Side-chain swaps in a nanobody against a cupin domain protein

The target is a cupin type-2 domain-containing protein from Actinomycetes, possibly just one domain of it.

Target sequence: MSHFFTTPGAEDREFVLGQELRVKILTTGAETEGRHDLVDASQPAGSMTPLHLHTRYEERLWVLSGSVTVWAGSEEASLKSGDFATVPLHVPHAIKAGADGARLLNITSPAGFAELIARAATPARLADASTELDFERFLAVCTELGDVVLGPPGSTPADLDENGQLRTPPAPPAG

Starting nanobody, numbered sequentially rather than by an antibody scheme: EVQLVESGGGLVQAGGSLRLSCVASGIPLSGMQIAWYRQPPGNERDWVATIQVAENKEADSVKGRFTVSRDNAKNTLYLQMNSLEPEDTATYYCWDLWPVIWGQGTLVTVSS

Here is the predicted structure of the unmutated complex.
């Protein structure tokens, strides 16, 4: 029986999405012939994903350390180290790290999220405290992968009307 | 700096038509999710229509009368409003979902 190894610390597999998420890609979709991908994701304290859904891949979250609140459809759950959640296709969801941040193992099947990160995020070796999300690239790649952004960070599924549109869109952040 | 600027509002008779424009600067509209919202006098903002890469959606109250479209070469979103009713009187805003950006609004008044 042979074993496959992925070396830890492969710097070409570490990325940041602005200041909100640091990702190490553990297994790519190419390596699994599209069956799944696997990423190690760190959210800083209090950071929150946009409200979004996936149309092509299911998302599974295993909390490795810290805590998150997950809103998914009509459900809300607090997850701590060792806790696990599945977000099915077409379910609007958002994930917010607790006061100590969170580190998550993110598994998608079929593969998708690692490709979004690789194409739209900033390689960690190029990132600094001023790194910003490239919204145009991020949203374009989301569209190609069937990912739908429904609201900015701070929005939850309860904020959507029956048409999947924000009932009361947030005001711009103060400058 | 990203900005959205609406234009094309004005006074129109019931049954008439009007075309609103939303010009974006500092960010390309291609691939973006932009929506039209309206705020009737003394009321909260209501969703009107959203343009996405894959499909457009319109609110039930305006479906068949309003059409949203984009011209990527001009970086402009349009709202074509036909068969206008006095209930369509509102300030119309274009809005970018993320990053969150509002336009200044353009007033549409539909007289009976």
């Amino acid at each position: 029986m042979s074993h496959f190894f992925t070396t830890p610390g492969a710097e070409d597999r570490e990325f940041v999405l602005g200041q909100e998420l640091r990702v190490k890609i553990l297994t790519t979709g190419a390596e699994t012939e599209g069956r799944h991908d696997l990423v190690d994701a760190s959210q800083p304290a209090g950071s929150m994903t946009p409200l979004h859904l996936h149309t092509r891949y299911e998302e599974r979250l295993w909390v490795l350390s810290g805590s998150v609140t997950v809103w998914a459809g009509s459900e809300e759950a607090s997850l701590k180290s060792g806790d696990f959640a599945t977000v099915p296709l077409h379910v609007p969801h958002a994930i917010k790290a607790g006061a100590d941040g969170a580190r998550l193992l993110n598994i998608t099947s079929p593969a998708g999220f690692a490709e979004l990160i690789a194409r739209a995020a900033t390689p960690a070796r190029l990132a600094d405290a001023s790194t910003e999300l490239d919204f145009e690239r991020f949203l374009a790649v989301c569209t190609e992968l069937g990912d739908v952004v429904l609201g900015p960070p701070g929005s939850t599924p309860a904020d959507l009307d029956e048409n999947g549109q924000l009932r009361t869109p947030p005001a711009p952040p103060a400058g | 700096e990203v900005q959205l600027v609406e234009s094309g509002g004005g006074l129109v008779q019931a049954g008439g038509s009007l075309r609103l424009s939303c010009v974006a600067s500092g960010i390309p509209l291609s691939g973006m999710q932009i929506a039209w919202y309206r705020q009737p006098p003394g009321n909260e903002r209501d969703w009107v229509a959203t343009i996405q890469v894959a499909e457009n959606k319109e609110a039930d109250s305006v479906k068949g009368r309003f059409t949203v479209s984009r011209d990527n070469a001009k970086n402009t979103l349009y709202l074509q409003m036909n068969s206008l009713e006095p209930e369509d009187t509102a300030t119309y805003y274009c809005w970018d979902l993320w990053p969150v950006i509002w336009g200044q609004g353009t007033l549409v008044t539909v007289s009976s």

All structures and binding effects described here are computer predictions, not measurements.

1. The first design makes the swap P28Y in the nanobody's CDR1 loop, where the proline only grazes the target's E136. For binding to the target, P28Y is predicted to be inconsequential, so the starting design remains the parent, the best design so far. The tyrosine rests against E136, and the binder's W98 picks up the target's V149, but these extra contacts apparently add little.

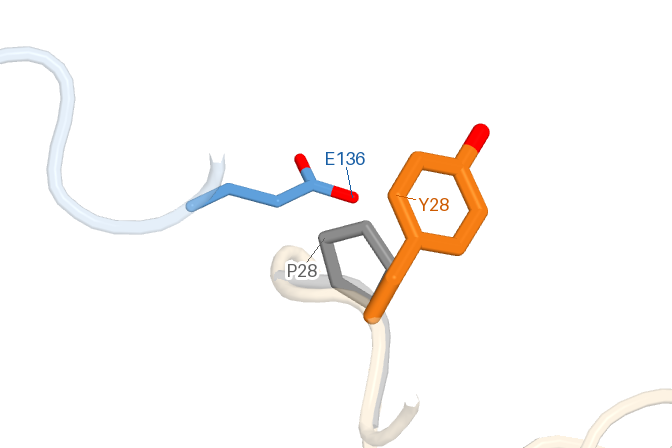
P28Y beside the target's E136, with the old side chain in gray, the new one in orange and target residues in blue. Each close-up shows one of several predicted models, with close polar atoms joined by dashes; only those that persist from model to model count as bonds in the text.

2. This design combines G31F in CDR1 with L97T and P99D in CDR3. G31 lightly brushes the target's L139, L97 lies along its V149–G151 strand, and P99 sits against its F135. The variant is predicted to be a far worse binder than the parent and is dropped. It has no reliable modelled placement, so its contacts are unknown. Putting polar and charged groups against nonpolar surface could be costly, though the bulky F31 may also contribute.

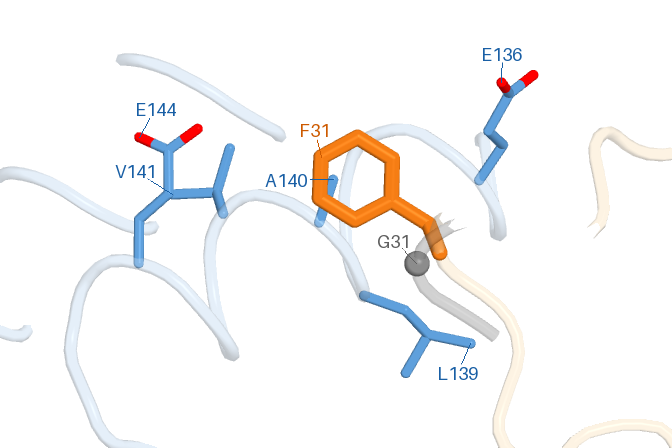
G31F with the variant laid onto the earlier design's pose, near the target's E136, L139, A140, V141 and E144.

3. Next comes G31H alone, at the glycine that skims the target's L139. Predicted affinity is about maintained, and the parent stays. The histidine hydrogen-bonds to the target's E136 and touches both E136 and A140. There is evidently room for a ring here, but a hydrogen bond at the protein surface competes with water and may earn little.

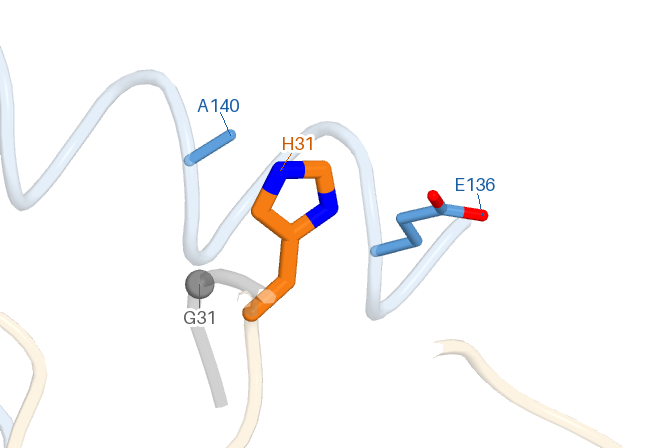
G31H with the target's E136 and A140.

4. The swaps are Q33R in CDR1, K57L in CDR2 and V100E in CDR3. Q33 hydrogen-bonds to the backbone of the target's V149, K57 grazes its Q165, and V100 leans on its P152. With all three, the modelled complex weakens greatly, and the design is set aside. No dependable pose emerges. Two new charges facing mostly nonpolar residues are a plausible cause, but the swaps cannot be judged separately.

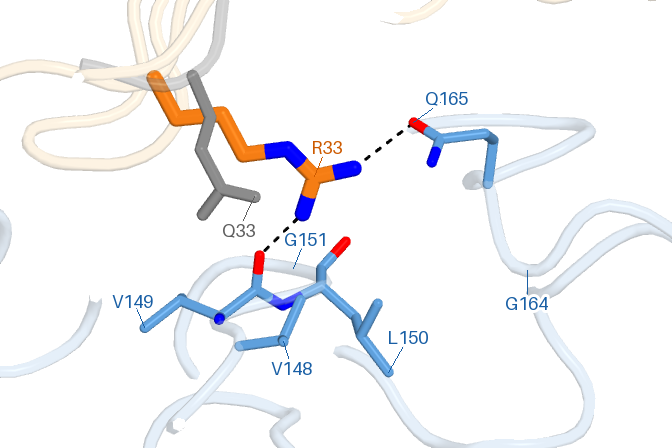
Q33R among the target's V148 to G151, G164 and Q165.

5. T50L and K57Y change two CDR2 residues facing the target's Q165: T50 hydrogen-bonds to it, while K57 hardly reaches it. For binding, the pair is predicted to be harmful, and the parent is kept. The binder's position is again uncertain. Leucine has no hydroxyl to offer Q165, which may explain the loss, although the tyrosine could matter too.

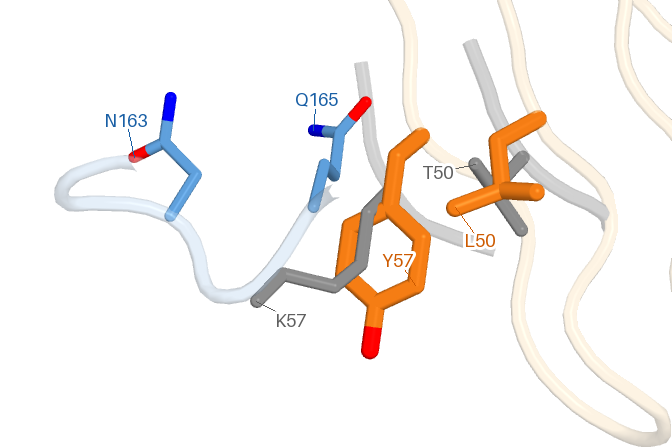
T50L and K57Y near the target's N163 and Q165.

6. In CDR3, L97I and V100T alter the leucine lying along the target's V149–G151 and the valine touching its P152. This variant is predicted to be about as good a binder as the parent and is not carried forward. I97 keeps only the target's G151, T100 touches its P170 instead of P152, and the binder's W98 gains V149. Swaps that preserve size seem to redistribute the contacts at little net cost.

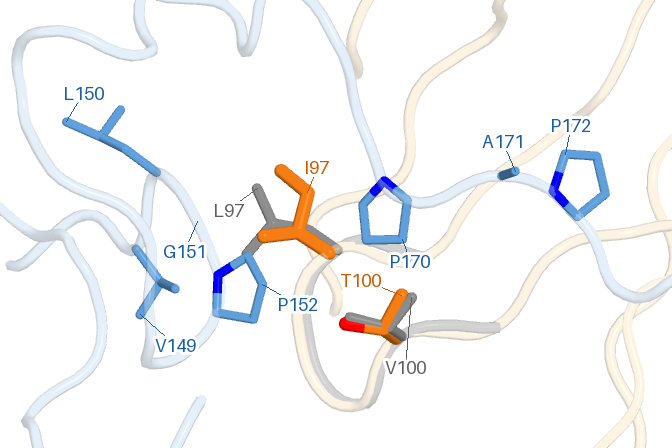
L97I and V100T with the target's V149 to P152 and P170 to P172.

7. Here Q33I in CDR1 is paired with A54D in CDR2. Q33 makes its hydrogen bond to the backbone of the target's V149, and A54 has no lasting contact. Predicted affinity improves greatly, and this design becomes the parent. I33 gives up the hydrogen bond and nestles against the target's L139 and V149, while D54 just brushes its T143. Burying a hydrocarbon side chain between two others is the likelier source of the gain, but neither swap is tested alone.

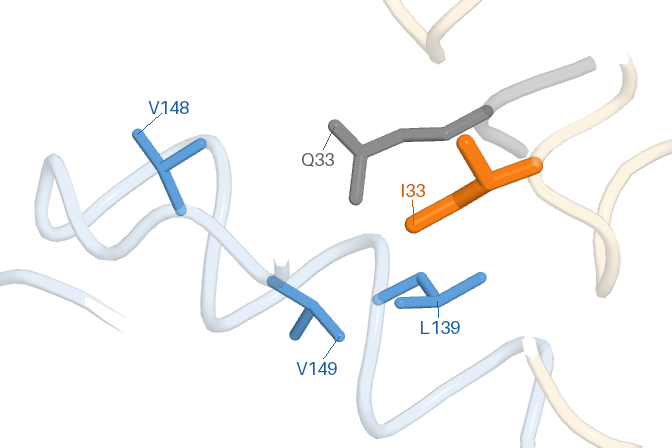
Q33I with the target's L139, V148 and V149.

8. This design carries Q52K in CDR2 with W98Y and P99L in CDR3. Q52 skims the target's V148 and V149. W98 spreads across its P50, L133, F135, F138, P152 and P153, and P99 adjoins F135. Owing to these swaps, the complex is expected to weaken sharply, so the parent stands. The prediction yields no trustworthy arrangement. A charge beside valines, a hydroxyl in an oily pocket and the loss of a loop-stiffening proline are all possible causes.

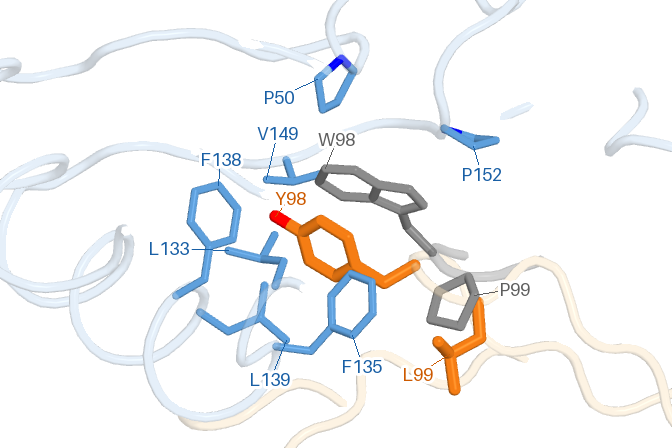
W98Y and P99L with the target's P50, L133, F135, F138, L139, V149 and P152.

9. S30P and G31Y in CDR1 accompany W98F. In the parent, S30 hydrogen-bonds to the target's E136, G31 grazes its F135, E136 and L139, and W98 fills the pocket around its F135 and F138. For binding, the combination is predicted to be very harmful and is discarded. P30 has no stable contact, Y31 lies on the target's L139 and A140, and F98 keeps most of the tryptophan's partners, trading P152 for V149. With the pocket still occupied, the lost hydrogen bond or a distorted CDR1 may be responsible, though W98F is not cleared.

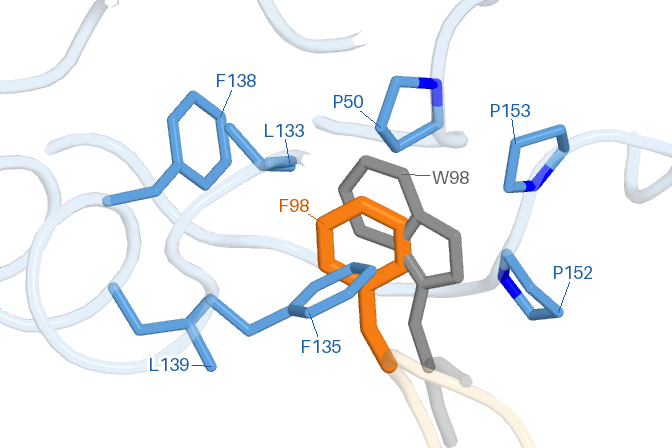
W98F with the target's P50, L133, F135, F138, L139, P152 and P153.

10. V53I adds one carbon to a CDR2 valine that rests on the target's helical T143. The variant is predicted to be a better binder than the parent and replaces it. I53 keeps T143 and also reaches the target's A140, while the binder's M32 now meets F135 and E136. This swap is made alone, so it earns the credit, probably by filling a small gap and settling the binder against the helix.

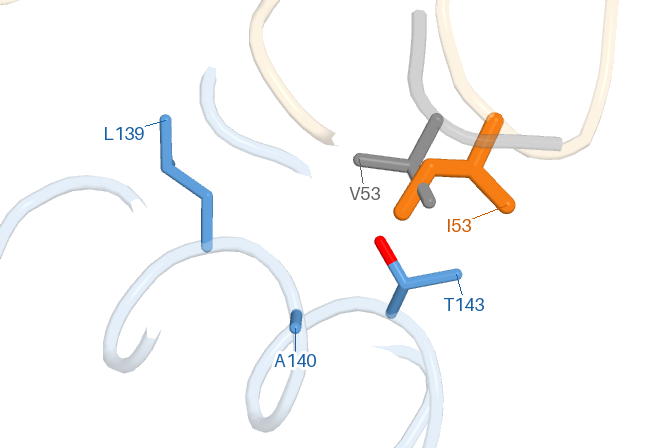
V53I with the target's L139, A140 and T143.

11. The swaps P28E, T50D and P99I touch all three CDRs. P28 grazes the target's E136, T50 hydrogen-bonds to its Q165, and P99 sits on its F135. Predicted affinity worsens greatly, and the parent is retained. No pose is credible enough to read contacts from. E28 could be repelled by E136, D50 could be costly to bury, and isoleucine cannot constrain CDR3 as proline does.

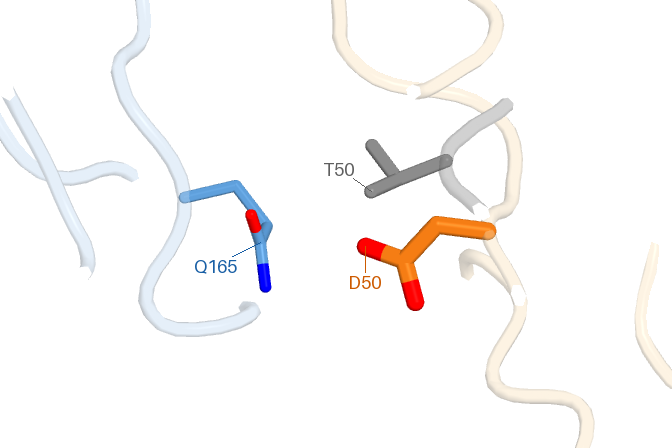
T50D beside the target's Q165.

12. S30N and I33V both lie in CDR1. In the current parent, S30 only brushes the target's E136, and I33 presses on its V149. With this pair the modelled complex weakens markedly, and neither swap is kept. N30 hydrogen-bonds to E136, and the binder's L97 gains V149. However, V33 loses V149 and only grazes L139, and the binder's M32 loses F135 and E136. Valine may be too short to fill this space, a loss the new hydrogen bond would not repay, though N30 could share the blame.

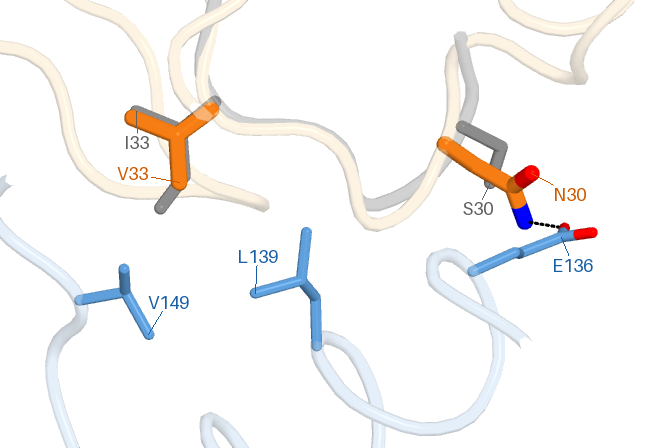
I33V and S30N with the target's E136, L139 and V149.

13. This design brings together G31N, W98L and V100N. G31 skims the target's L139, W98 occupies the pocket around its F135 and F138, and V100 touches its P152 and P170. For binding, the set is predicted to be beneficial, making this the new parent. N31 lies against the target's E136 and A140, and N100 keeps both prolines. L98 retains P50, F135 and F138, gives up L133, P152 and P153, and gains L139, which the binder's M32 now also touches. A smaller residue at 98 may let the binder sit more snugly on the helix, but the credit belongs to the three swaps together.

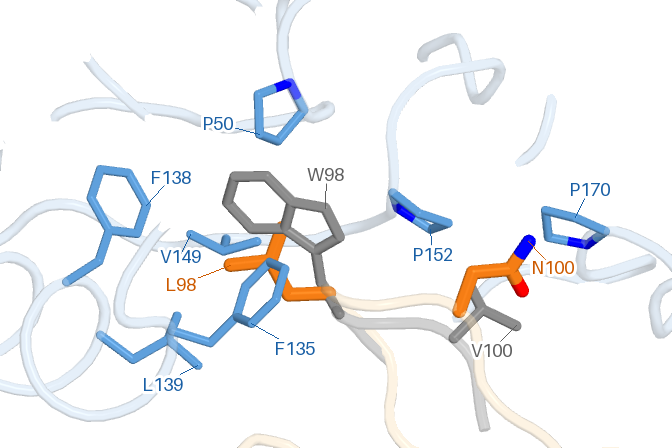
W98L and V100N with the target's P50, F135, F138, L139, V149, P152 and P170.

14. M32L and P99R change two neighbors of the target's F135; the methionine also touches its E136 and L139. The variant is predicted to be a much worse binder than the parent and is rejected. Its placement cannot be trusted. Branched leucine may fit less well than flexible methionine. This is also the fourth replacement of P99 to accompany a large drop, which suggests that the proline matters, although it is never changed alone.

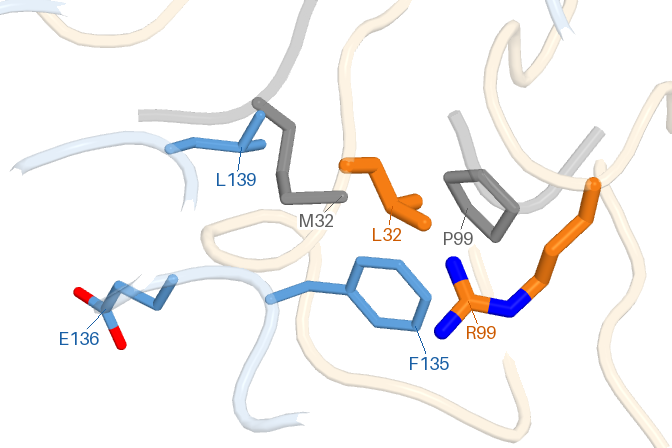
M32L and P99R with the target's F135, E136 and L139.

15. P28T replaces the CDR1 proline, which now rests against the target's E136. Predicted affinity is essentially maintained, so the parent stays. Threonine makes the same contact. Together with P28Y, this suggests that the position is tolerant and contributes little.

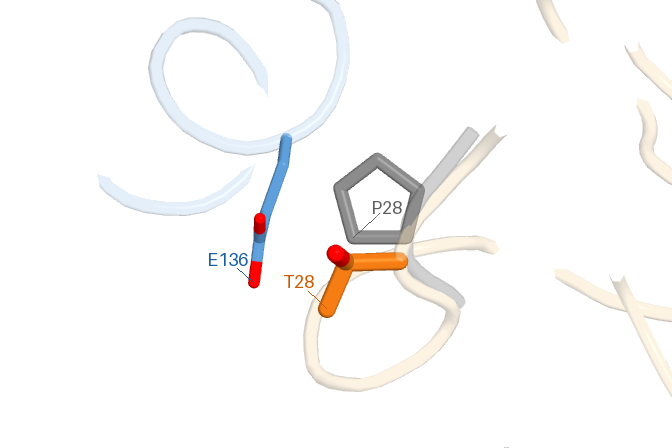
P28T beside the target's E136.

The best design overall is design 13, which carries G31N, I33 from Q33I, V53I, A54D, W98L and V100N. It is predicted to bind far better than the start, with a confidently modelled interface.

Final sequence: EVQLVESGGGLVQAGGSLRLSCVASGIPLSNMIIAWYRQPPGNERDWVATIQIDENKEADSVKGRFTVSRDNAKNTLYLQMNSLEPEDTATYYCWDLLPNIWGQGTLVTVSS

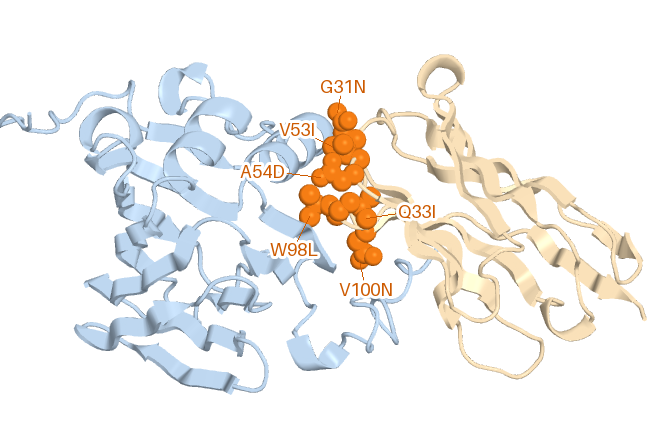
The whole final complex, with the target in pale blue, the binder in pale orange and side chains that differ from the start as orange spheres.

The predictions favor well-fitted nonpolar side chains against the target's F135–T143 helix and V149–G151 strand. On the binder, that means isoleucine at 33 between the target's L139 and V149, isoleucine at 53 against A140 and T143, and leucine at 97 along the strand. The binder's M32, L98 and P99 gather around the target's F135, and position 98 need not be aromatic. Small, neutral polar residues suit binder positions 30, 31 and 100, while 28 is permissive.

The favored designs also keep the binder's hydrogen bonds from T50 and W47 to the target's Q165, and from Y37 and W102 to the backbone at L166 and P170. Y37, W95 and W102 all lie against the target's P169. The aromatics in this group are never swapped, so their importance is inferred from contacts alone.

The predictions argue against replacing the binder's P99 or T50, shortening I33, or putting charges against nonpolar target surface, though each warning comes from designs with several swaps. Extra contacts with the target's E136 do not by themselves improve predicted binding.